Researcher: The target is an ABC transporter ATP-binding protein from Shouchella: MKAIETVDLTKHYSTHIAVNQLNLSIKEGELFALLGLNGAGKTTVINMLTTVLSPTSGEATIHHVSIQTNPQQIKPLIGVSPQESAVAPNLTVKENILLLATIYGASNKEATKQCNQILLQLDLQKERTKKAKHLSGGMMRRLSMGMALVTKPNVLFLDEPTAGVDVIARRELWNVINELKGSMTIVLTTHHMEEADALADRVGIMANGQLIKTGTPAELKKQKHTHSLEDAFVSFVQLEEGYE

The starting design is a 66-residue minibinder: MTEEEREELERREDKAEKAYRIFKVYGHYFTPEHKKRLLDLVEDFKGSSDPRLKRRYREIKEIIEE

The predicted pose of the binder on its target:
């Protein structure tokens, strides 16, 4: 079953095309990584799929619900951890989760139970009374992911989830992401080739607003006869630019 | 106003301020029903003596009524 499907999904502004006729299919339970350099169109794709940004043309569905005709029906299906952490910095870790759960309709008992489960999942129980602004960057990223889980989403969107964190914090985030794999569909953006290689079931290489190639990390490396996904990525992107 | 009543008002205003901070960060992802629950949580801003809180209530109410 397909969790996400796009048909010629396009976004352009008056002077340039940010995403050009993107055709993408993502299976239920799959972790799919959009891999590209900054400016490739990754965040624009996430923003269209999460209904933050309307497409210029084309179509996309999440669990057979159109982002254009039924955007309010998309919102309960998804969780979003955007590129800038989506947490309230002057609230405690616990307060961020509890208040959002209450807004989503949980009773006091349900919200408390859900909060405890999320804090355990994120290894943030010891920080529960700490204000979010005092968290390390890695802990703040984990809290942002926890906020995205409050909807109990079918599809989790992670926009550059480990950007700006140290290597230890990144590995802790990878462990959390790996524990979520299989229980939901995950769409992850990254410009870190090692991250895509380590986490993704399938990778989509993006450049200049276009989806250049999709495949498993192993398939992409094999097609370009490389030992690393980084070398494969460079080969796919340089070939495209060279044939103007 | 008794001390107990003043303390309760302060707790309600603090909760309302905290709920508004969640809205500022997460509100784009809210359905109309989530927005209605948020308005219930920030209702205490409506009676606040703080003009910043009254403005925040009006701002949220406008968004919800769209």
């Amino acid at each position: 079953m397909k969790a996400i499907e796009t048909v010629d999904l396009t976004k352009h502004y008056s002077t340039h095309i940010a995403v050009n006729q993107l055709n993408l299919s993502i299976k239920e339970g799959e972790l799919f990584a959009l891999l590209g350099l900054n400016g490739a169109g990754k965040t624009t794709v996430i923003n269209m799929l999460t209904t933050v940004l309307s497409p210029t043309s084309g179509e996309a569905t999440i669990h057979h619900v159109s982002i254009q005709t039924n955007p309010q029906q998309i919102k309960p299906l998804i969780g979003v951890s955007p590129q800038e952490s989506a947490v309230a910095p002057n609230l405690t870790v616990k307060e961020n989760i509890l208040l959002l759960a209450t807004i989503y309709g949980a009773s006091n008992k349900e919200a408390t139970k859900q909060c405890n489960q999320i804090l355990l999942q994120l290894d943030l129980q010891k920080e529960r009374t700490k204000k979010a602004k005092h968290l390390s960057g890695g802990m703040m990223r984990r809290l942002s992911m926890g906020m995205a889980l409050v909807t109990k989403p079918n599809v989790l969107f992670l926009d550059e989830p480990t950007a700006g964190v140290d290597v230890i914090a990144r590995r802790e985030l990878w462990n959390v992401i790996n524990e979520l794999k299989g229980s939901m569909t995950i769409v992850l953006t990254t410009h870190h080739m090692e991250e895509a290689d380590a986490l993704a079931d399938r990778v989509g290489i993006m450049a200049n607003g276009q989806l250049i190639k999709t495949g498993t990390p192993a398939e992409l490396k094999k097609q370009k006869h490389t030992h690393s996904l980084e070398d494969a990525f460079v080969s796919f992107v340089q070939l495209e630019e060279g044939y103007e | 106003m008794t001390e107990e009543e003043r303390e309760e008002l302060e707790r309600r205003e603090d909760k309302a301020e905290k709920a508004y901070r969640i809205f500022k960060v997460y509100g784009h992802y809210f359905t109309p029903e989530h927005k209605k629950r948020l308005l219930d949580l920030v209702e205490d801003f409506k009676g606040s003596s703080d003009p910043r809180l009254k403005r925040r209530y009006r701002e949220i109410k406008e968004i919800i009524e769209e």

Where does it sit?

Modeller: Across a largely hydrophobic helical surface around target L99, L100, I103 and Y104, and against target V52, V80 and the loop from P82 to L91. Every structure and outcome here is a computed prediction, with no binding measurements behind it.

Researcher: Binder I22, in helix 1, touches target L91, N96 and I103, while L38, in helix 2, grazes I103. Is the I22V, L38I mutant predicted to bind more tightly than the start?

Modeller: No, predicted binding is weaker. V22 shifts to target A88, L99 and M147, and I38 rests on I103. Both remain hydrophobic, and the contacts don't explain the loss.

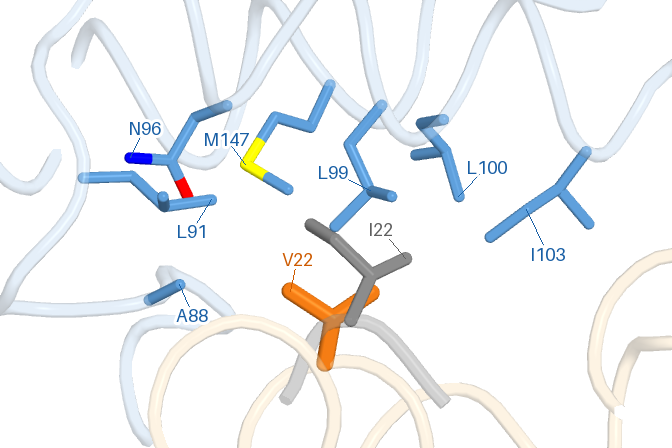
I22V near target L91, L99 and I103, with the old side chain gray, the new one orange and target residues blue. In every panel, a dashed line is a polar contact in that particular model; the discussion ignores those that don't recur across predictions.

Researcher: Binder V25 lies against target A86 and V87, and H34 against I103 and Y104. Is V25Y with H34F a help, a hindrance or neither?

Modeller: A large predicted hindrance, and the mutant cannot be placed reliably. Tyrosine may crowd the target loop, or histidine's polar ring may matter, but neither swap is isolated.

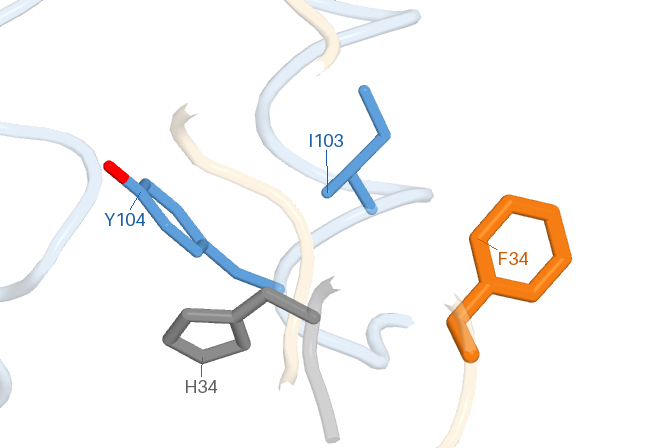
H34F beside target I103 and Y104, with the mutant laid onto the earlier pose.

Researcher: Binder loop residue F30 touches target L100, I103 and Y104, and its backbone hydrogen-bonds to K75. Binder R37 meets target I103 and G105. Should F30Y with R37E bind better or worse?

Modeller: Far worse in the prediction, with no dependable binding geometry. A hydroxyl could be costly to bury in that hydrophobic patch, and the charge reversal may also hurt.

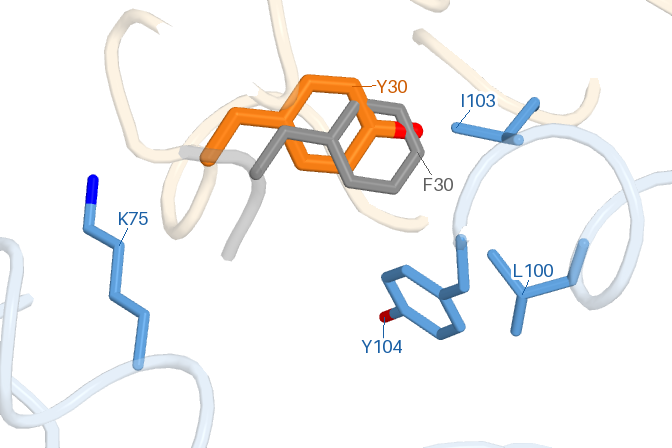
F30Y among target K75, L100, I103 and Y104, with the mutant laid onto the earlier pose.

Researcher: Binder Y26 hydrogen-bonds to the target V80 backbone and touches A86, L100 and M147. I22 still meets target L91, N96 and I103; I60, in helix 3, has no steady partner. Do I22V, Y26L and I60L compromise binding?

Modeller: Yes, they are predicted to. V22 touches target L99, L26 keeps A86 and L100 without the hydrogen bond, and L60 stays unengaged. Two smaller side chains may fill this particular interface less well.

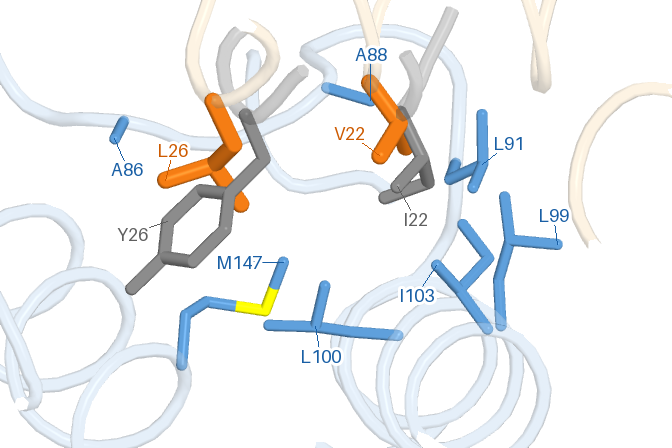
Y26L and I22V near target A86, L99, L100 and M147.

Researcher: Binder H28 touches target V52 and makes a backbone hydrogen bond to K75. With V25 on target A86 and V87, and H34 on I103 and Y104, would V25L, H28Q and H34I tighten binding?

Modeller: No, modelled binding is weaker. L25 adds target A88 and I34 keeps the same partners, while Q28 holds V52 but loses the K75 bond. Extra hydrophobic contact apparently isn't enough.

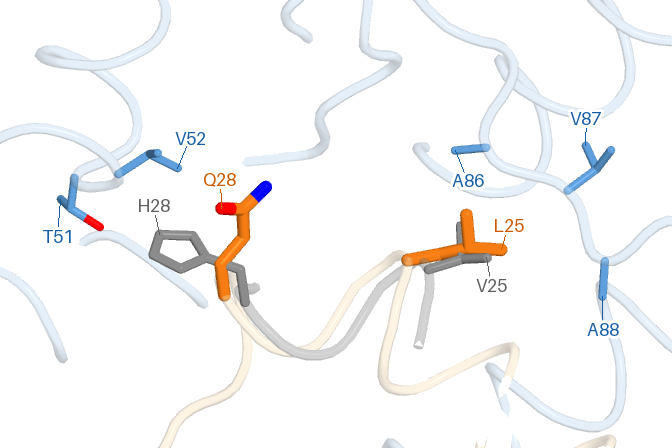
V25L and H28Q with target V52, A86, V87 and A88.

Researcher: Binder R21 brushes target A88 and N90, Y26 bonds to the V80 backbone, and R37 lies on I103 and G105. What is your verdict on R21K, Y26V and R37P?

Modeller: A major hindrance, as computed, leaving no trustworthy placement. Proline may disrupt helix 2, and valine may be too short at 26.

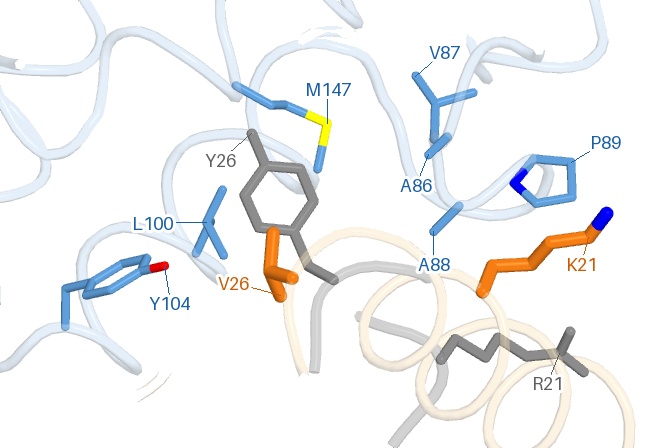
Y26V and R21K near target A86, A88, L100 and M147.

Researcher: In helix 1, K18 touches target L91 and forms a salt bridge with E95, while A19 just reaches L99. If I order the K18A, A19L mutant, should I expect better or worse binding?

Modeller: Better; predicted binding improves, making this the running best. A18 keeps target L91 but gives up the salt bridge. L19 and binder I22 settle against target L99, and binder R21 against A88 and P89. Fuller hydrophobic packing probably outweighs the lost charge pair, though neither swap can take sole credit.

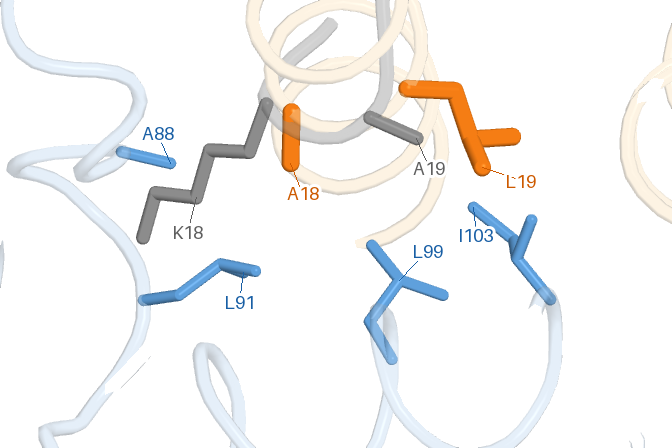
K18A and A19L near target L91 and L99, with the earlier binder laid onto the mutant's pose.

Researcher: Now binder L19 touches target L99, R21 touches A88 and P89, and L41 touches T102. Do L19M, R21I and L41F compromise binding relative to the running best?

Modeller: Yes, in the prediction. M19 keeps target L99 and F41 adds I103, but I21 only skims the target loop, and binder F30 loses its bond to K75. Arginine's reach may be missed.

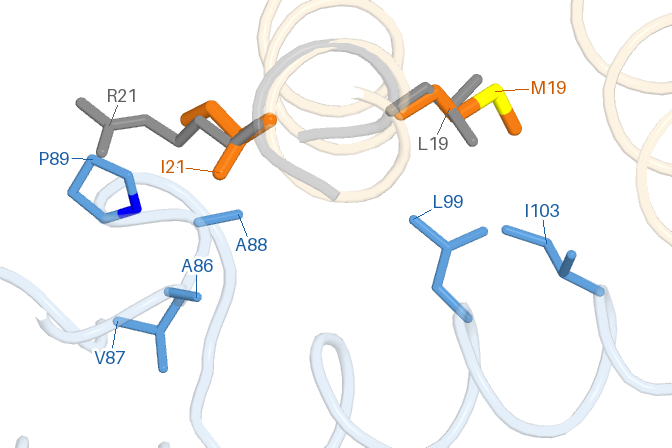
R21I and L19M near target A88, P89 and L99.

Researcher: Binder V25 now meets target P82, E84 and A86, Y29 covers V52 and V80, and P32 grazes Q72. Does the V25E, Y29H, P32L mutant bind more tightly?

Modeller: No, it is expected to bind more weakly. E25 retains only target A86 and H29 only V80, while L32 still grazes Q72. Thinner packing, or an acid near target E84, could be responsible.

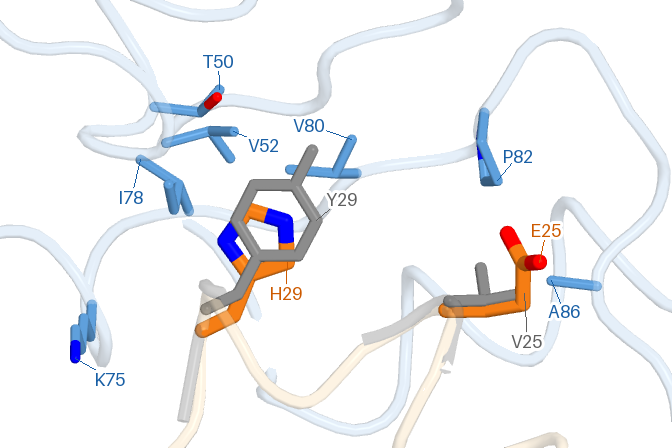
Y29H and V25E with target V52, V80, P82 and A86.

Researcher: Again, binder Y29 covers target V52 and V80, P32 brushes Q72, and L41 meets T102. Do Y29L, P32Y and L41F help or hinder?

Modeller: They hinder predicted binding. L29 trades target V52 for I78, Y32 finds no lasting partner, and F41 adds I103. Both replacements for Y29 lose target V52, suggesting that tyrosine spans this patch better.

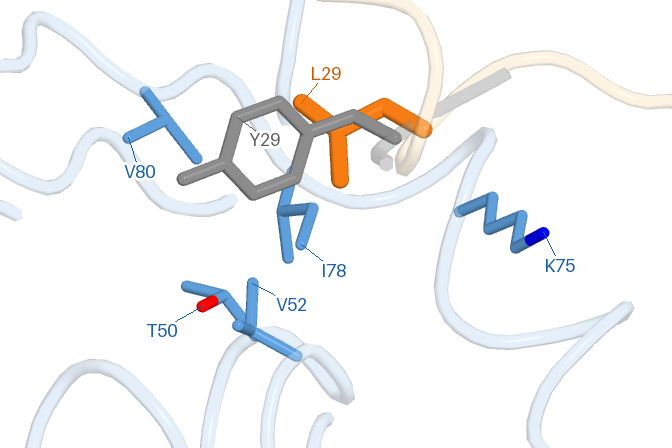
Y29L among target V52, I78 and V80.

Researcher: Binder A18 touches target L91, F30 lies against L100, I103 and Y104, and T31 skims Q72 and K75. Is binding better or worse with A18E, F30W and T31F?

Modeller: Much worse, as modelled. E18 hydrogen-bonds to target N90, W30 bonds to Y104, and F31 contacts Q72, K75 and P76. However, W30 loses target L100 and the backbone bond to K75. The bulkier binder loop may seat poorly despite its new contacts.

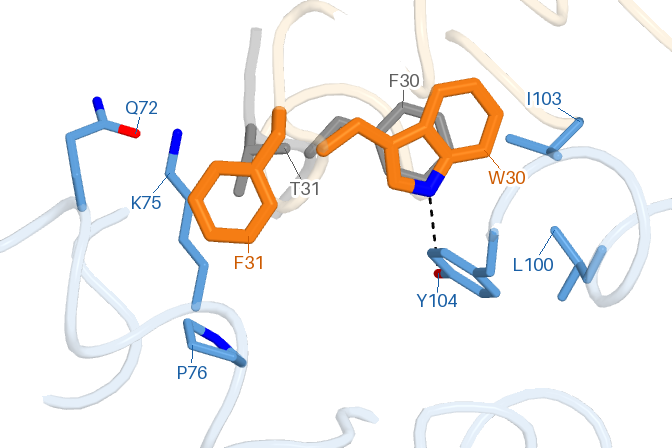
F30W and T31F near target Q72, K75, I103 and Y104.

Researcher: With binder L19 on target L99, F30 on L100, I103 and Y104, and P32 just reaching Q72, do L19W, F30L and P32H compromise binding?

Modeller: Yes, computed binding drops. W19 adds target I103 and H32 makes a backbone hydrogen bond to Q72, but L30 loses L100, and binder K35 approaches target K75. Losing the aromatic ring at 30, or bringing positive charges together, may be the cost.

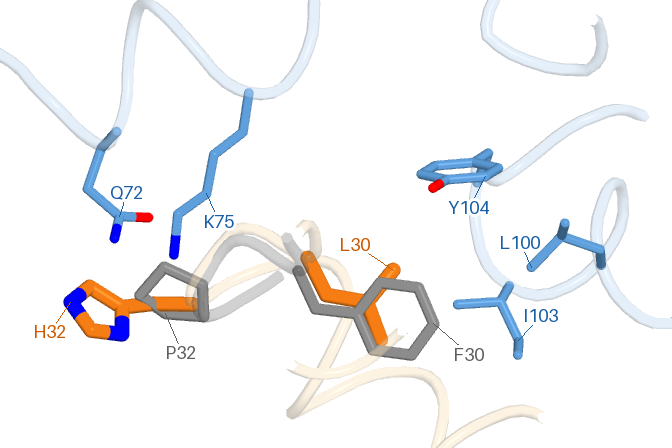
F30L and P32H near target Q72, K75, L100 and Y104.

Researcher: Binder K15 brushes target L91 and L99, A18 rests on L91, and P32 grazes Q72. Does the K15V, A18I, P32S mutant bind more tightly than the running best?

Modeller: No, predicted binding is far weaker. I18 adds target A88, while V15 and S32 make no steady contact. Binder D14, R21 and I22 lose target N90, A88 and L100 respectively, so bulk at 18 may displace helix 1.

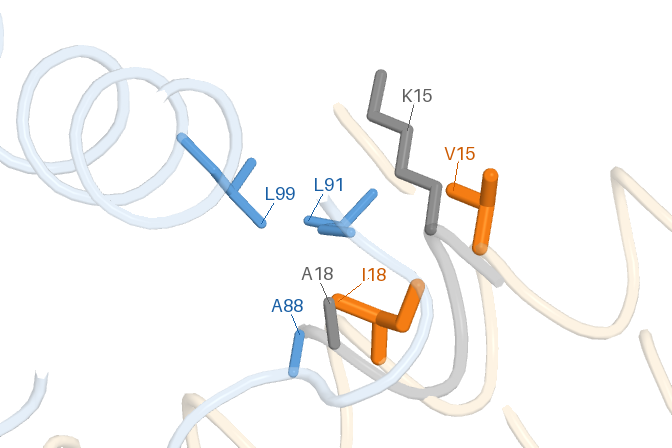
A18I and K15V beside target A88, L91 and L99.

Researcher: Binder I22 now touches target L99, L100 and I103, K24 skims E84, and L38 rests on I103. Your verdict on I22V, K24R and L38I?

Modeller: A predicted help, and all three carry forward. V22 makes only light contacts, R24 has no steady partner, I38 keeps target I103, and binder L19 gains it. That hardly explains the improvement. I22V with L38I did worse earlier, so K24R or the A18 and L19 background presumably matters.

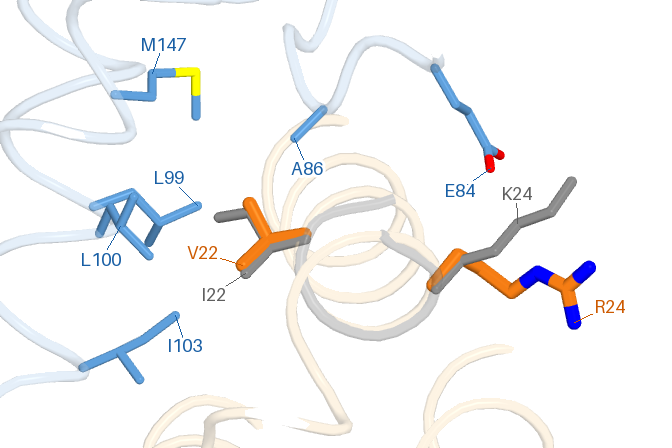
I22V and K24R near target E84, L100 and I103.

Researcher: Binder Y26 touches target A86 and bonds to the V80 backbone. H28 touches target V52 and hydrogen-bonds to T51 and K75, while E13 has no steady contact. Would the E13L, Y26L, H28K mutant bind better or worse?

Modeller: Better, by prediction, so it becomes the running best. L26 nestles against target P82, A86 and L100, K28 keeps only V52, and L13 stays unengaged. Binder E17 now hydrogen-bonds to target N90, and R21 to the S85 and V87 backbones, perhaps repaying the lost bonds. Y26L also appeared in a losing mutant, so its surroundings seem to matter.

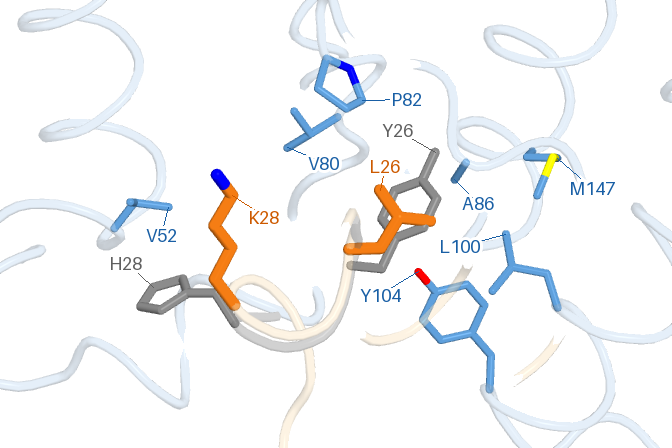
Y26L and H28K with target V52, P82, A86 and L100.

Researcher: Binder E17 bonds to target N90, L26 touches P82, A86 and L100, and F30 lies on I103 and Y104. Do E17P, L26E and F30W compromise binding?

Modeller: Yes, severely in the prediction, which gives no reliable docked arrangement. Proline in helix 1, a charge in a hydrophobic patch and an oversized ring could each contribute.

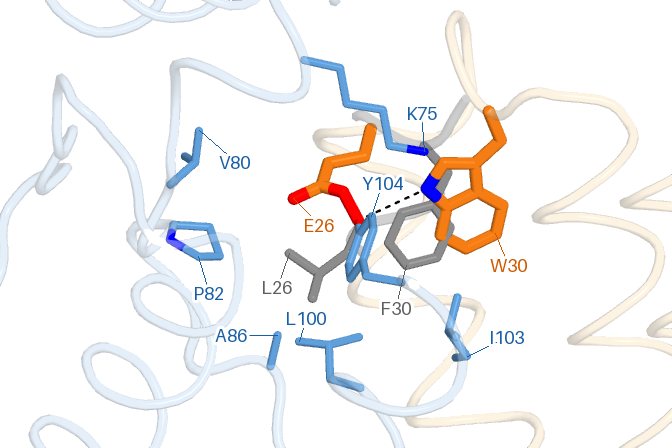
F30W and L26E near target P82, A86, L100 and Y104.

Researcher: Which design is best overall?

Modeller: The one carrying E13L, K18A, A19L, I22V, K24R, Y26L, H28K and L38I: MTEEEREELERRLDKAEALYRVFRVLGKYFTPEHKKRILDLVEDFKGSSDPRLKRRYREIKEIIEE

It is predicted to bind far better than the start, with a confidently modelled interface.

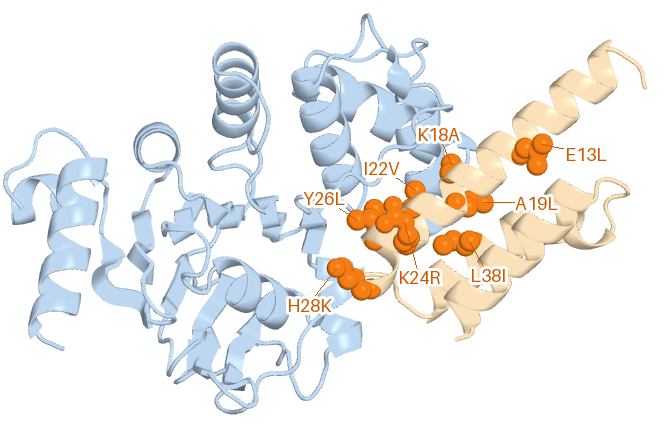
The whole final complex, with the target pale blue, the binder pale orange and side chains that differ from the start as orange spheres.

Researcher: What does this target want from a binder?

Modeller: The predictions favor a hydrophobic centre with polar edges. On binder helix 1, that means a small A18 against target L91, leucines at 19 and 26 against L99 and L100, a compact V25 by A86, and Y29 spanning target V52 and V80. Binder F30 and H34 cover target I103 and Y104, with R37 and I38 also on I103, and L41 on T102.

Along the target loop, they favor long polar side chains: binder E17 bonding to N90, R21 to the backbone, and R24, which forms a salt bridge with E84 in the final model.

They disfavor mutants with helix prolines at binder 17 or 37, acids at 25, 26 or 37, bulk at 18, or replacements for Y29 or F30. Because the swaps came in groups, these preferences are inferences, and added contacts alone do not ensure better predicted binding.